# Substitutions in a nanobody directed at an SCP2 domain

A site that mixes nonpolar helical surfaces with polar side chains and exposed loop backbone poses a chemical problem: a binder must displace water without leaving buried polar groups unpaired. Here the site belongs to an SCP2 sterol-binding domain-containing protein from Chloroflexota, and the binder is a 123-residue nanobody. All structures are computer models, and their effects on binding are predicted rather than measured.

Target sequence, possibly a single domain: MPTIKQLFEWMPQYANEAAIQGVTKTIQFNVTGDDEGQYYIQVADGKVDTGEGAIENPDATITTPADVWLQITSGQLNGAVAYMTGKFKATGDLTVLMAMQNWFNMPGG

Starting nanobody: QVQLQESGGGLVQAGGSLRLSCAASERLSSIYFVGWFRQAPGREREFLAQILVERGITYYAESVKDRTTISRDNAKNTVYLEMNNLNADDTGIYFCAAISRSQRGAFSPYKYWGQGTQVTVSS

Backbone model:
């Protein structure tokens, strides 16, 4: 399992170039626990960029423990179930949760 | 198309246990997750447990995790839910559901649902 920092560092190299064409979305992550901090994903101009810190006017904000998010991205926990059971929180454009799984070639399972 | 059939419901005494079965029409190797849900009268459907079929990794709702076990038997194409120390609040229709391996992504919804089996807990 990668750390949450490593996950965000690696995500751009796994971008699905076809799926992100025409996408302009920004996601703020507020991570608790291991590697606690703020991270962002920015999809625009056929590219994915990530970084540490807060980003202005995100389309969606996800607040999650690090271990929960790593379980989701590794396919150990279904993300819809995690959201439904309150393991992480999301605000803003919630359609982003379904969409972002298509932006990357790293399957959750 | 995954078809699911629950069995094992019925009338159970308070303090007792239930063991529900979810038989799949296809081999479990074609299924990604199996989950158990329930719906009490007048309430929304509630998640109970899920299993990542390939690896046997389980996840439980906090409200039931201390008395609930989900398991699978690949040879029988069957997933089980066991729940102990039942009380009146456990009365409801219990559903199994599946996410097929053909569905992609970490946020894929449970697409295939059984008909449900009634569990009634008497005091």
């Amino acid at each position: 399992m990668p750390t949450i920092k490593q996950l965000f560092e690696w995500m751009p190299q796994y971008a699905n170039e076809a799926a992100i064409q025409g996408v302009t979305k920004t996601i703020q992550f507020n991570v608790t626990g291991d590697d606690e901090g703020q991270y962002y994903i920015q999809v625009a101009d056929g590219k994915v960029d990530t970084g540490e810190g807060a980003i202005e006017n995100p389309d969606a904000t996800i607040t999650t423990p690090a271990d929960v998010w790593l379980q989701i991205t590794s396919g150990q926990l279904n993300g819809a179930v995690a959201y439904m059971t309150g393991k992480f929180k999301a605000t803003g454009d919630l359609t982003v949760l379904m969409a972002m799984q298509n932006w990357f070639n790293m399957p959750g399972g | 198309q995954v078809q699911l059939q629950e069995s094992g419901g019925g009338l159970v005494q308070a303090g007792g246990s239930l063991r529900l079965s979810c038989a799949a029409s296809e081999r479990l190797s074609s299924i990604y997750f199996v989950g158990w849900f329930r719906q009490a009268p007048g309430r929304e459907r509630e998640f109970l447990a899920q299993i990542l079929v390939e690896r046997g990794i389980t996840y439980y709702a906090e409200s039931v995790k201390d008395r609930t076990t989900i398991s699978r038997d690949n040879a029988k194409n069957t997933v089980y839910l066991e729940m102990n120390n039942l009380n009146a609040d456990d009365t409801g229709i219990y559903f199994c559901a599946a996410i097929s391996r053909s569905q992609r992504g970490a946020f894929s919804p449970y697409k295939y649902w059984g008909q449900g089996t009634q569990v009634t807990v008497s005091s």

Numbering is sequential along each chain, with no antibody scheme applied. Residues belong to the binder unless identified as the target's. Each trial modifies the baseline, the best design so far, and is compared with it.

In the starting model, CDR3 places Phe107 among target Trp69, Ile72, Phe88, Leu97 and Met98. Phe33 in CDR1 rests on target Leu77 and Asn78, while Tyr59 in CDR2 and framework Phe47 cover the region around target Val81.

## Trial 1: aspartate in place of Gly105, glutamate in place of Phe107

For this CDR3 pair, the predicted binding verdict is strongly unfavorable. No reliable complex emerges. Gly105 only grazes target Gln101, but Phe107 occupies a nonpolar pocket, where burying a carboxylate would plausibly be costly.

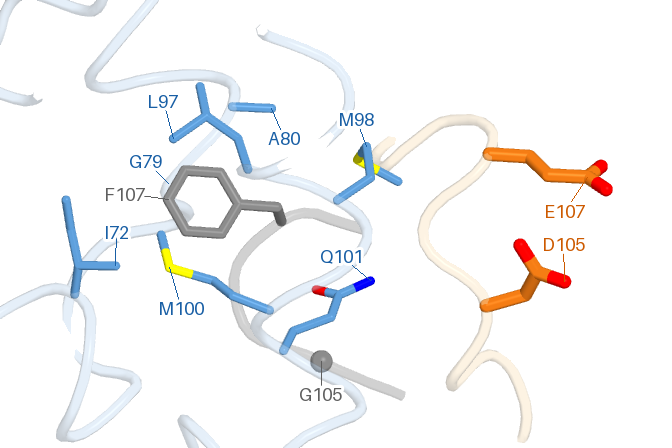
Glu107 and Asp105, overlaid on the earlier pose near target Ile72, Leu97 and Gln101, with old side chains gray, new ones orange and target residues blue. Here and below, any dashes link polar atoms that lie close in one sampled model; the description keeps to bonds found in a majority of the models.

## Trial 2: phenylalanine in place of Tyr32, serine in place of Ile99

Modelling indicates greatly impaired binding, with no dependable pose. Tyr32 in CDR1 and Ile99 in CDR3 merely brush target Gly75 and Asn78, respectively, so their contacts do not explain so large a loss.

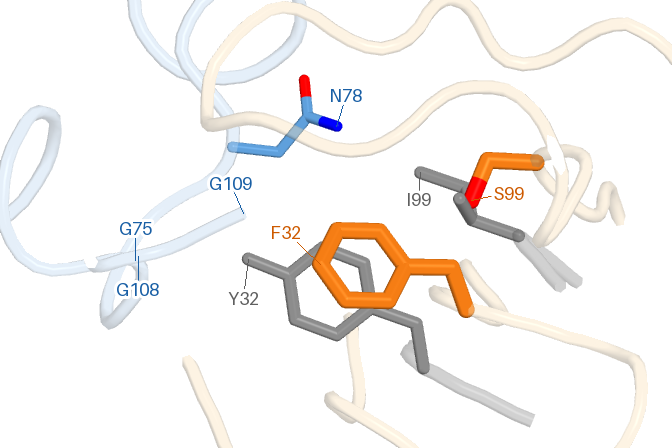
Phe32 and Ser99 with target Gly75 and Asn78.

## Trial 3: alanine in place of Gly105, tryptophan in place of Ala106

With these substitutions introduced, predicted affinity rises, and both enter the baseline. Ala106 offers only backbone hydrogen bonds. Trp106 keeps the one to target Gly79, packs against target Ile72, Thr73, Gln101, Phe104 and Met106, and hydrogen-bonds to the backbone of target Thr73. An indole seems well suited here, combining a broad nonpolar face with an NH donor. Ala105 also gains a backbone hydrogen bond to target Asn78, so the credit cannot be divided.

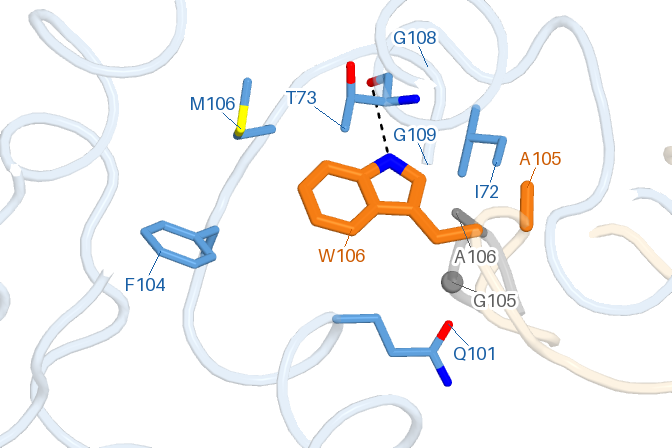
Trp106 and Ala105 with target Ile72, Thr73, Phe104 and Met106.

## Trial 4: glycine in place of Ala105, histidine in place of Lys111

Against the baseline, this pair is predicted to make a better binder, and both substitutions carry forward. The contacts do not show why: position 105 loses its bond to target Asn78, Ile99 and Arg104 lose interactions, and neither residue at CDR3 position 111 steadily touches the target. Alanine's dispensability does suggest that tryptophan drives the preceding gain.

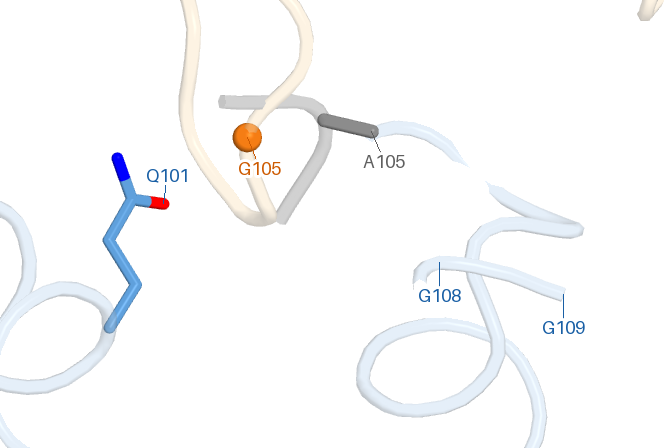
Gly105 with target Gln101, Gly108 and Gly109.

## Trial 5: asparagine in place of Tyr32, methionine in place of Phe33

The expected effect on binding is a sharp reduction. Tyr32 in the baseline hydrogen-bonds to the backbone of target Gly75, whereas Asn32 makes no lasting contact. Phe33 lies against target Gln76, Leu77 and Asn78, but Met33 only skims this loop. Losing both rings probably leaves CDR1 poorly seated.

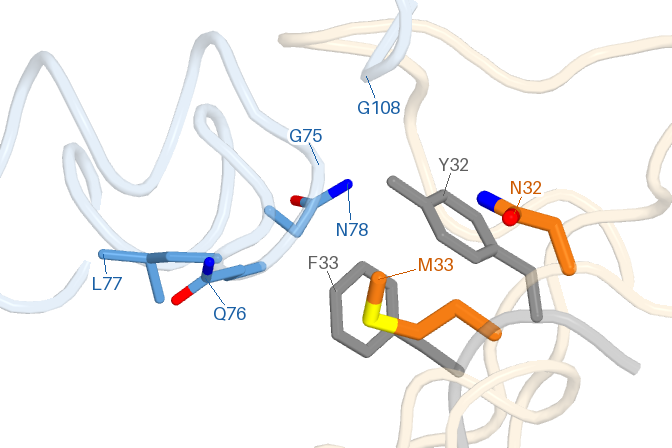
Met33 and Asn32 with the target loop from Gly75 to Asn78.

## Trial 6: tyrosine in place of Arg55, histidine in place of Trp106

The computed verdict is heavily unfavorable, and the variant finds no convincing pose. Arg55 in CDR2 has only marginal contact with target Gln76, making the loss of the extensively packed Trp106 the likelier cause. Histidine can donate a hydrogen bond but offers much less nonpolar surface.

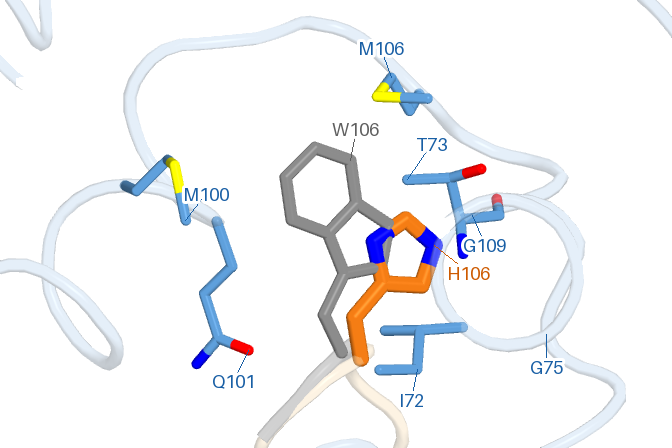
His106 with target Ile72, Thr73, Met100 and Met106.

## Trial 7: tyrosine in place of Phe33, glycine in place of Arg55

The model reports severely impaired binding. Tyr33 gains hydrogen bonds to the backbone of target Gly75, Leu77 and Asn78, but gives up phenylalanine's packing on target Gln76 and Leu77. Gly55 loses a slight contact, and Tyr59 stops packing on target Thr85. The new bonds may not repay the cost of desolvating a hydroxyl, although glycine could also loosen CDR2.

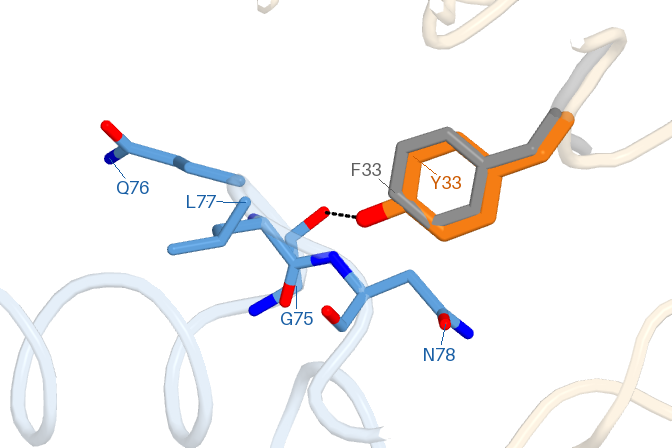
Tyr33 with target Gly75, Gln76, Leu77 and Asn78.

## Trial 8: threonine in place of Tyr59, tyrosine in place of Phe107

With this pair in place, predicted affinity falls steeply. Tyr59 spans target Leu77, Val81, Thr85 and Lys87 and hydrogen-bonds to that threonine; the shorter Thr59 reaches only the leucine. Tyr107 shifts toward target Met98 and Gln101 and loses target Trp69, Ile72 and Phe88, suggesting that the pocket accommodates its hydroxyl poorly.

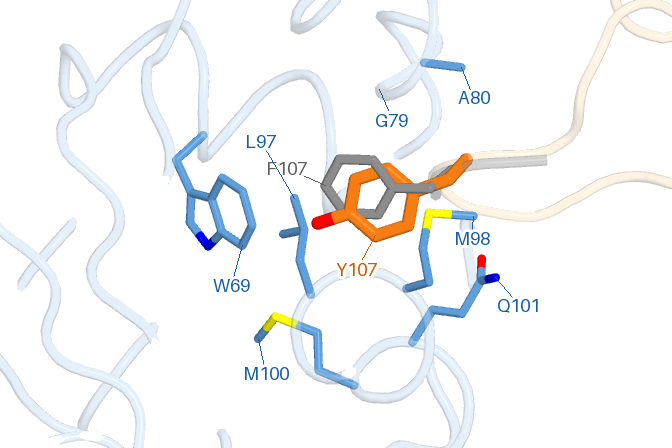
Tyr107 with target Trp69, Leu97, Met98 and Gln101.

## Trial 9: glutamate in place of Tyr59, methionine in place of Phe107

This variant is predicted to be a far poorer binder than the baseline. Glu59 forms a salt bridge with target Lys87 but abandons target Val81 and Thr85. Met107 retains target Phe88 and Leu97 while losing target Trp69 and Ile72. A new charge pair apparently cannot offset the packing lost with two rings.

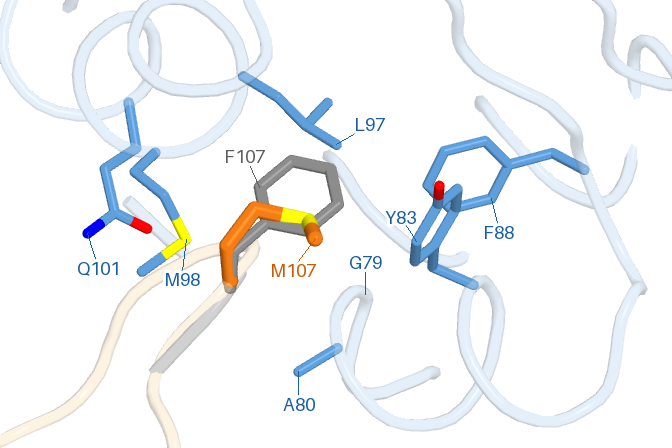
Met107 with target Phe88, Leu97 and Met98.

## Trial 10: arginine in place of Tyr32, serine in place of Glu54, alanine in place of Gly105, phenylalanine in place of Tyr110

Together these substitutions improve predicted binding, and all join the baseline. Ala105 now packs on target Gly109. Arg32 grazes the same residue, giving up tyrosine's bond to target Gly75. Phe110 in CDR3 preserves the contact with target Val81, and position 54 in CDR2 remains without a steady partner.

Elsewhere, Gln50 and Arg104 gain hydrogen bonds to the backbone of target Asn78 and Gln101, respectively, and Ile99 packs on target Asn78. The benefit may come from a better overall fit, and no single substitution can claim it.

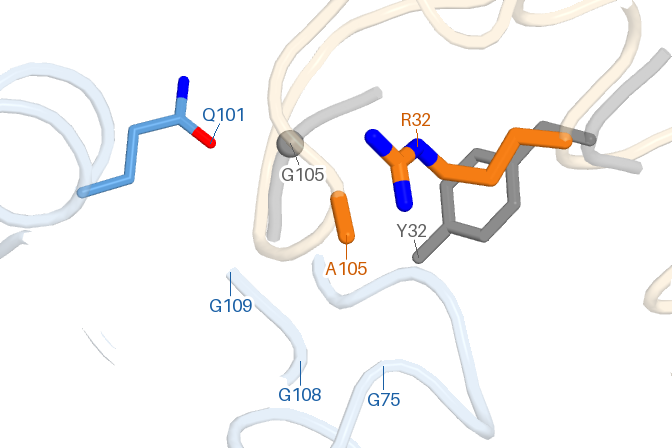
Ala105 and Arg32 with target Gly75, Gln101 and Gly109.

## Trial 11: phenylalanine in place of Trp106, glycine in place of Phe107

The predicted verdict is strongly unfavorable, with no credible complex. Phe106 lacks the indole NH and some of the surface that now reaches target Met11 and Met100, while Gly107 has no side chain for the pocket. Both changes probably weaken the CDR3 anchor.

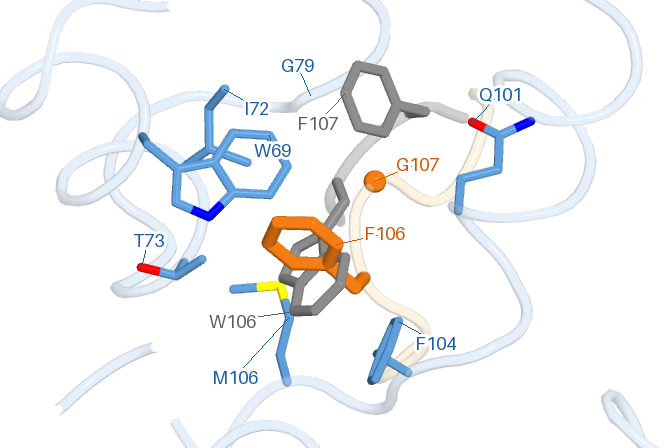
Phe106 and Gly107 with target Trp69, Ile72, Thr73 and Phe104.

## Trial 12: tryptophan in place of Tyr59, tyrosine in place of Phe107

Modelling points to greatly impaired binding. Trp59 keeps tyrosine's packing partners but loses the hydrogen bond to target Thr85. Tyr107 again gives up target Trp69, Ile72 and Phe88, this time touching target Ala80 and Tyr83. Aromatic character alone therefore seems insufficient for this pair of positions.

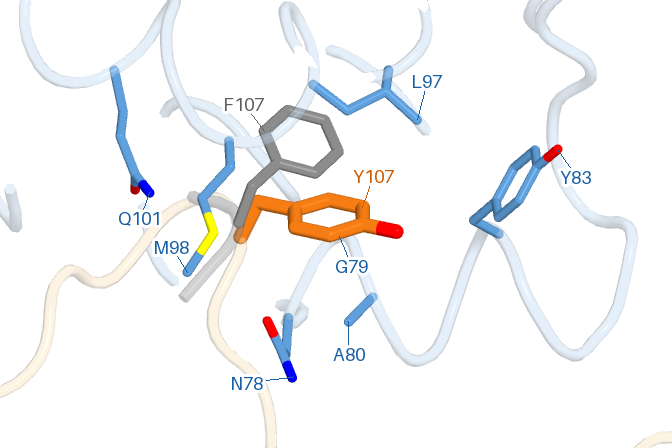
Tyr107 with target Ala80, Tyr83, Leu97 and Met98.

## Trial 13: leucine in place of Phe107, glutamate in place of Ser108

Once these substitutions are made, computed affinity drops sharply. Glu108 keeps serine's backbone bond to target Asn78 and adds a hydrogen bond to target Gln101. Leu107, however, loses target Trp69, Ile72, Phe88 and Met100. Although nonpolar, leucine appears too small to fill the pocket.

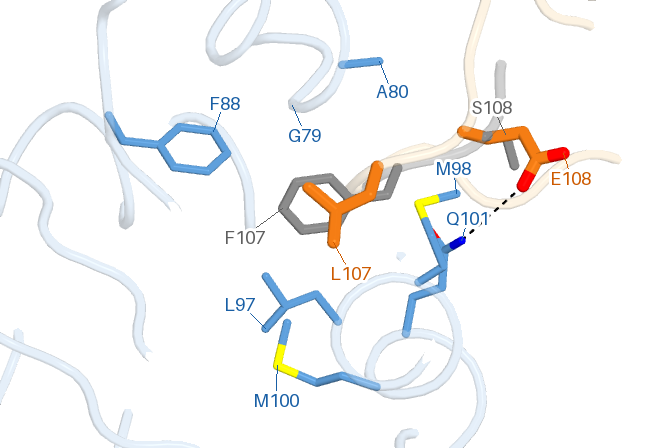
Leu107 and Glu108 with target Phe88, Leu97, Met98 and Gln101.

## Trial 14: leucine in place of Arg55, glutamine in place of Tyr59, asparagine in place of Arg104, tryptophan in place of Pro109

Relative to the baseline, this set is predicted to give a much poorer binder. Gln59 preserves the hydrogen bond to target Thr85 but no longer packs on it or on target Lys87. Asn104 keeps arginine's hold on target Gln101 but loses its bonds to target Asn102 and Phe104, and Leu55 has no steady contact. Trp109 adds packing on target Ala80 and Met84, though removing proline may alter the shape of CDR3.

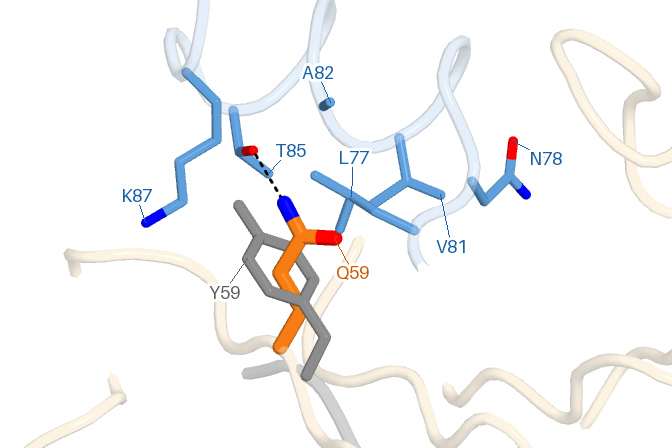
Gln59 with target Leu77, Val81, Thr85 and Lys87.

## Trial 15: tyrosine in place of Phe33, valine in place of Arg55, isoleucine in place of both Arg104 and Phe107

The combination greatly reduces predicted binding and yields no trustworthy pose. Ile104 cannot make arginine's side-chain hydrogen bonds, and Ile107 removes the ring from the pocket. Either could contribute, as could the changes facing the target loop at positions 33 and 55.

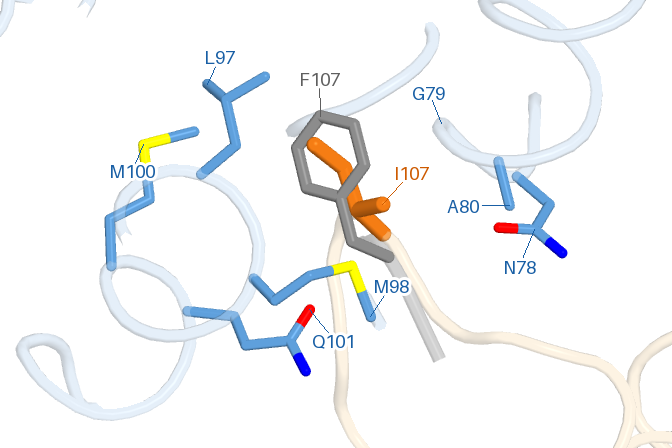
Ile107 with target Gly79, Leu97, Met98 and Met100.

## Trial 16: lysine in place of Leu52, phenylalanine in place of Tyr59, asparagine in place of Ser108, histidine in place of Phe110

The modelled verdict is heavily unfavorable, and the pose is uncertain. Phe59 lacks a hydroxyl for target Thr85, His110 is a more polar partner for target Val81, and Lys52 adds charge where leucine brushes target Gly75 and Gln76. Ser108 binds through its backbone, so asparagine's effect is unclear. The causes cannot be separated.

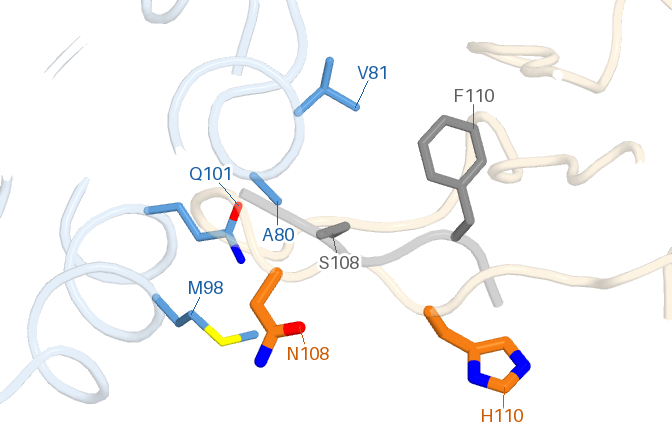
Asn108 and His110, overlaid on the earlier pose near target Val81, Met98 and Gln101.

## Trial 17: tyrosine in place of Phe33, threonine in place of Leu52, glycine in place of Ala105, alanine in place of Ser108

The model indicates severely impaired binding. Tyr33 trades packing on target Gln76 for a hydrogen bond to the backbone of target Gly75, while Thr52 packs on that glutamine. Ala108 retains the backbone bond to target Asn78. Gly105 only skims target Gly109, and Arg104 loses contacts with target Gln101 and Asn102, hinting at a less favorable CDR3 arrangement.

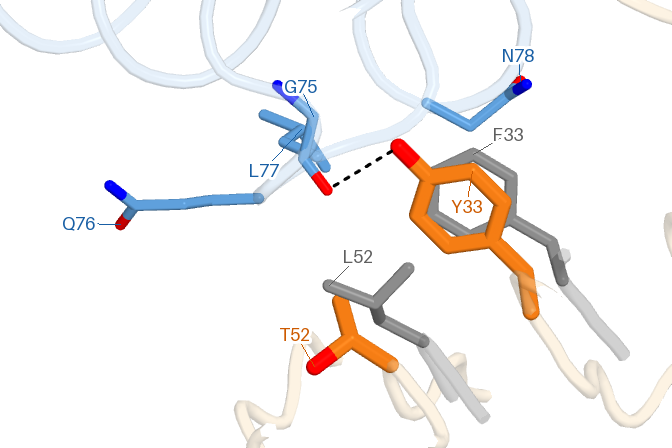
Tyr33 and Thr52 with target Gly75, Gln76, Leu77 and Asn78.

## The resulting design

The best design overall comes from trial 10. It carries Arg32, Ser54, Ala105, Trp106, Phe110 and His111, has a confidently modelled interface, and is predicted to bind far better than the starting nanobody.

Final sequence: QVQLQESGGGLVQAGGSLRLSCAASERLSSIRFVGWFRQAPGREREFLAQILVSRGITYYAESVKDRTTISRDNAKNTVYLEMNNLNADDTGIYFCAAISRSQRAWFSPFHYWGQGTQVTVSS

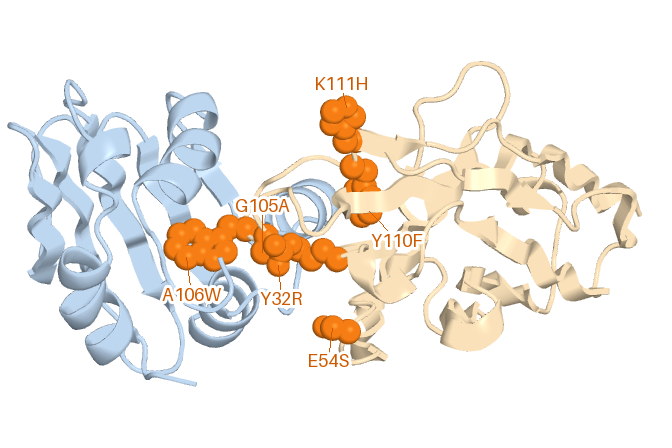
The whole final complex, with the target pale blue, the binder pale orange and side chains that differ from the start as orange spheres.

## What the target asks of a binder

Every trial changes several residues, so preferences at single positions remain inferences. The predictions favor adjacent aromatic anchors in CDR3: tryptophan at 106, combining broad packing with a bond to the backbone of target Thr73, and phenylalanine at 107, reaching target Trp69, Ile72 and Phe88. Every variant replacing either anchor fares much worse.

They also favor phenylalanine at 33 against the target's Gln76–Asn78 loop, tyrosine at 59 for both packing and hydrogen bonding at target Thr85, and arginine at 104 beside target Gln101 and Asn102. Phe47 and an aromatic ring at 110 cover target Val81, and Glu62 pairs with target Lys87, although positions 47 and 62 are untested. Glycine and alanine both appear acceptable at 105.

The predictions argue against shrinking the anchors, adding a hydroxyl or charge at 107, and surrendering aromatic packing for an extra hydrogen bond or salt bridge.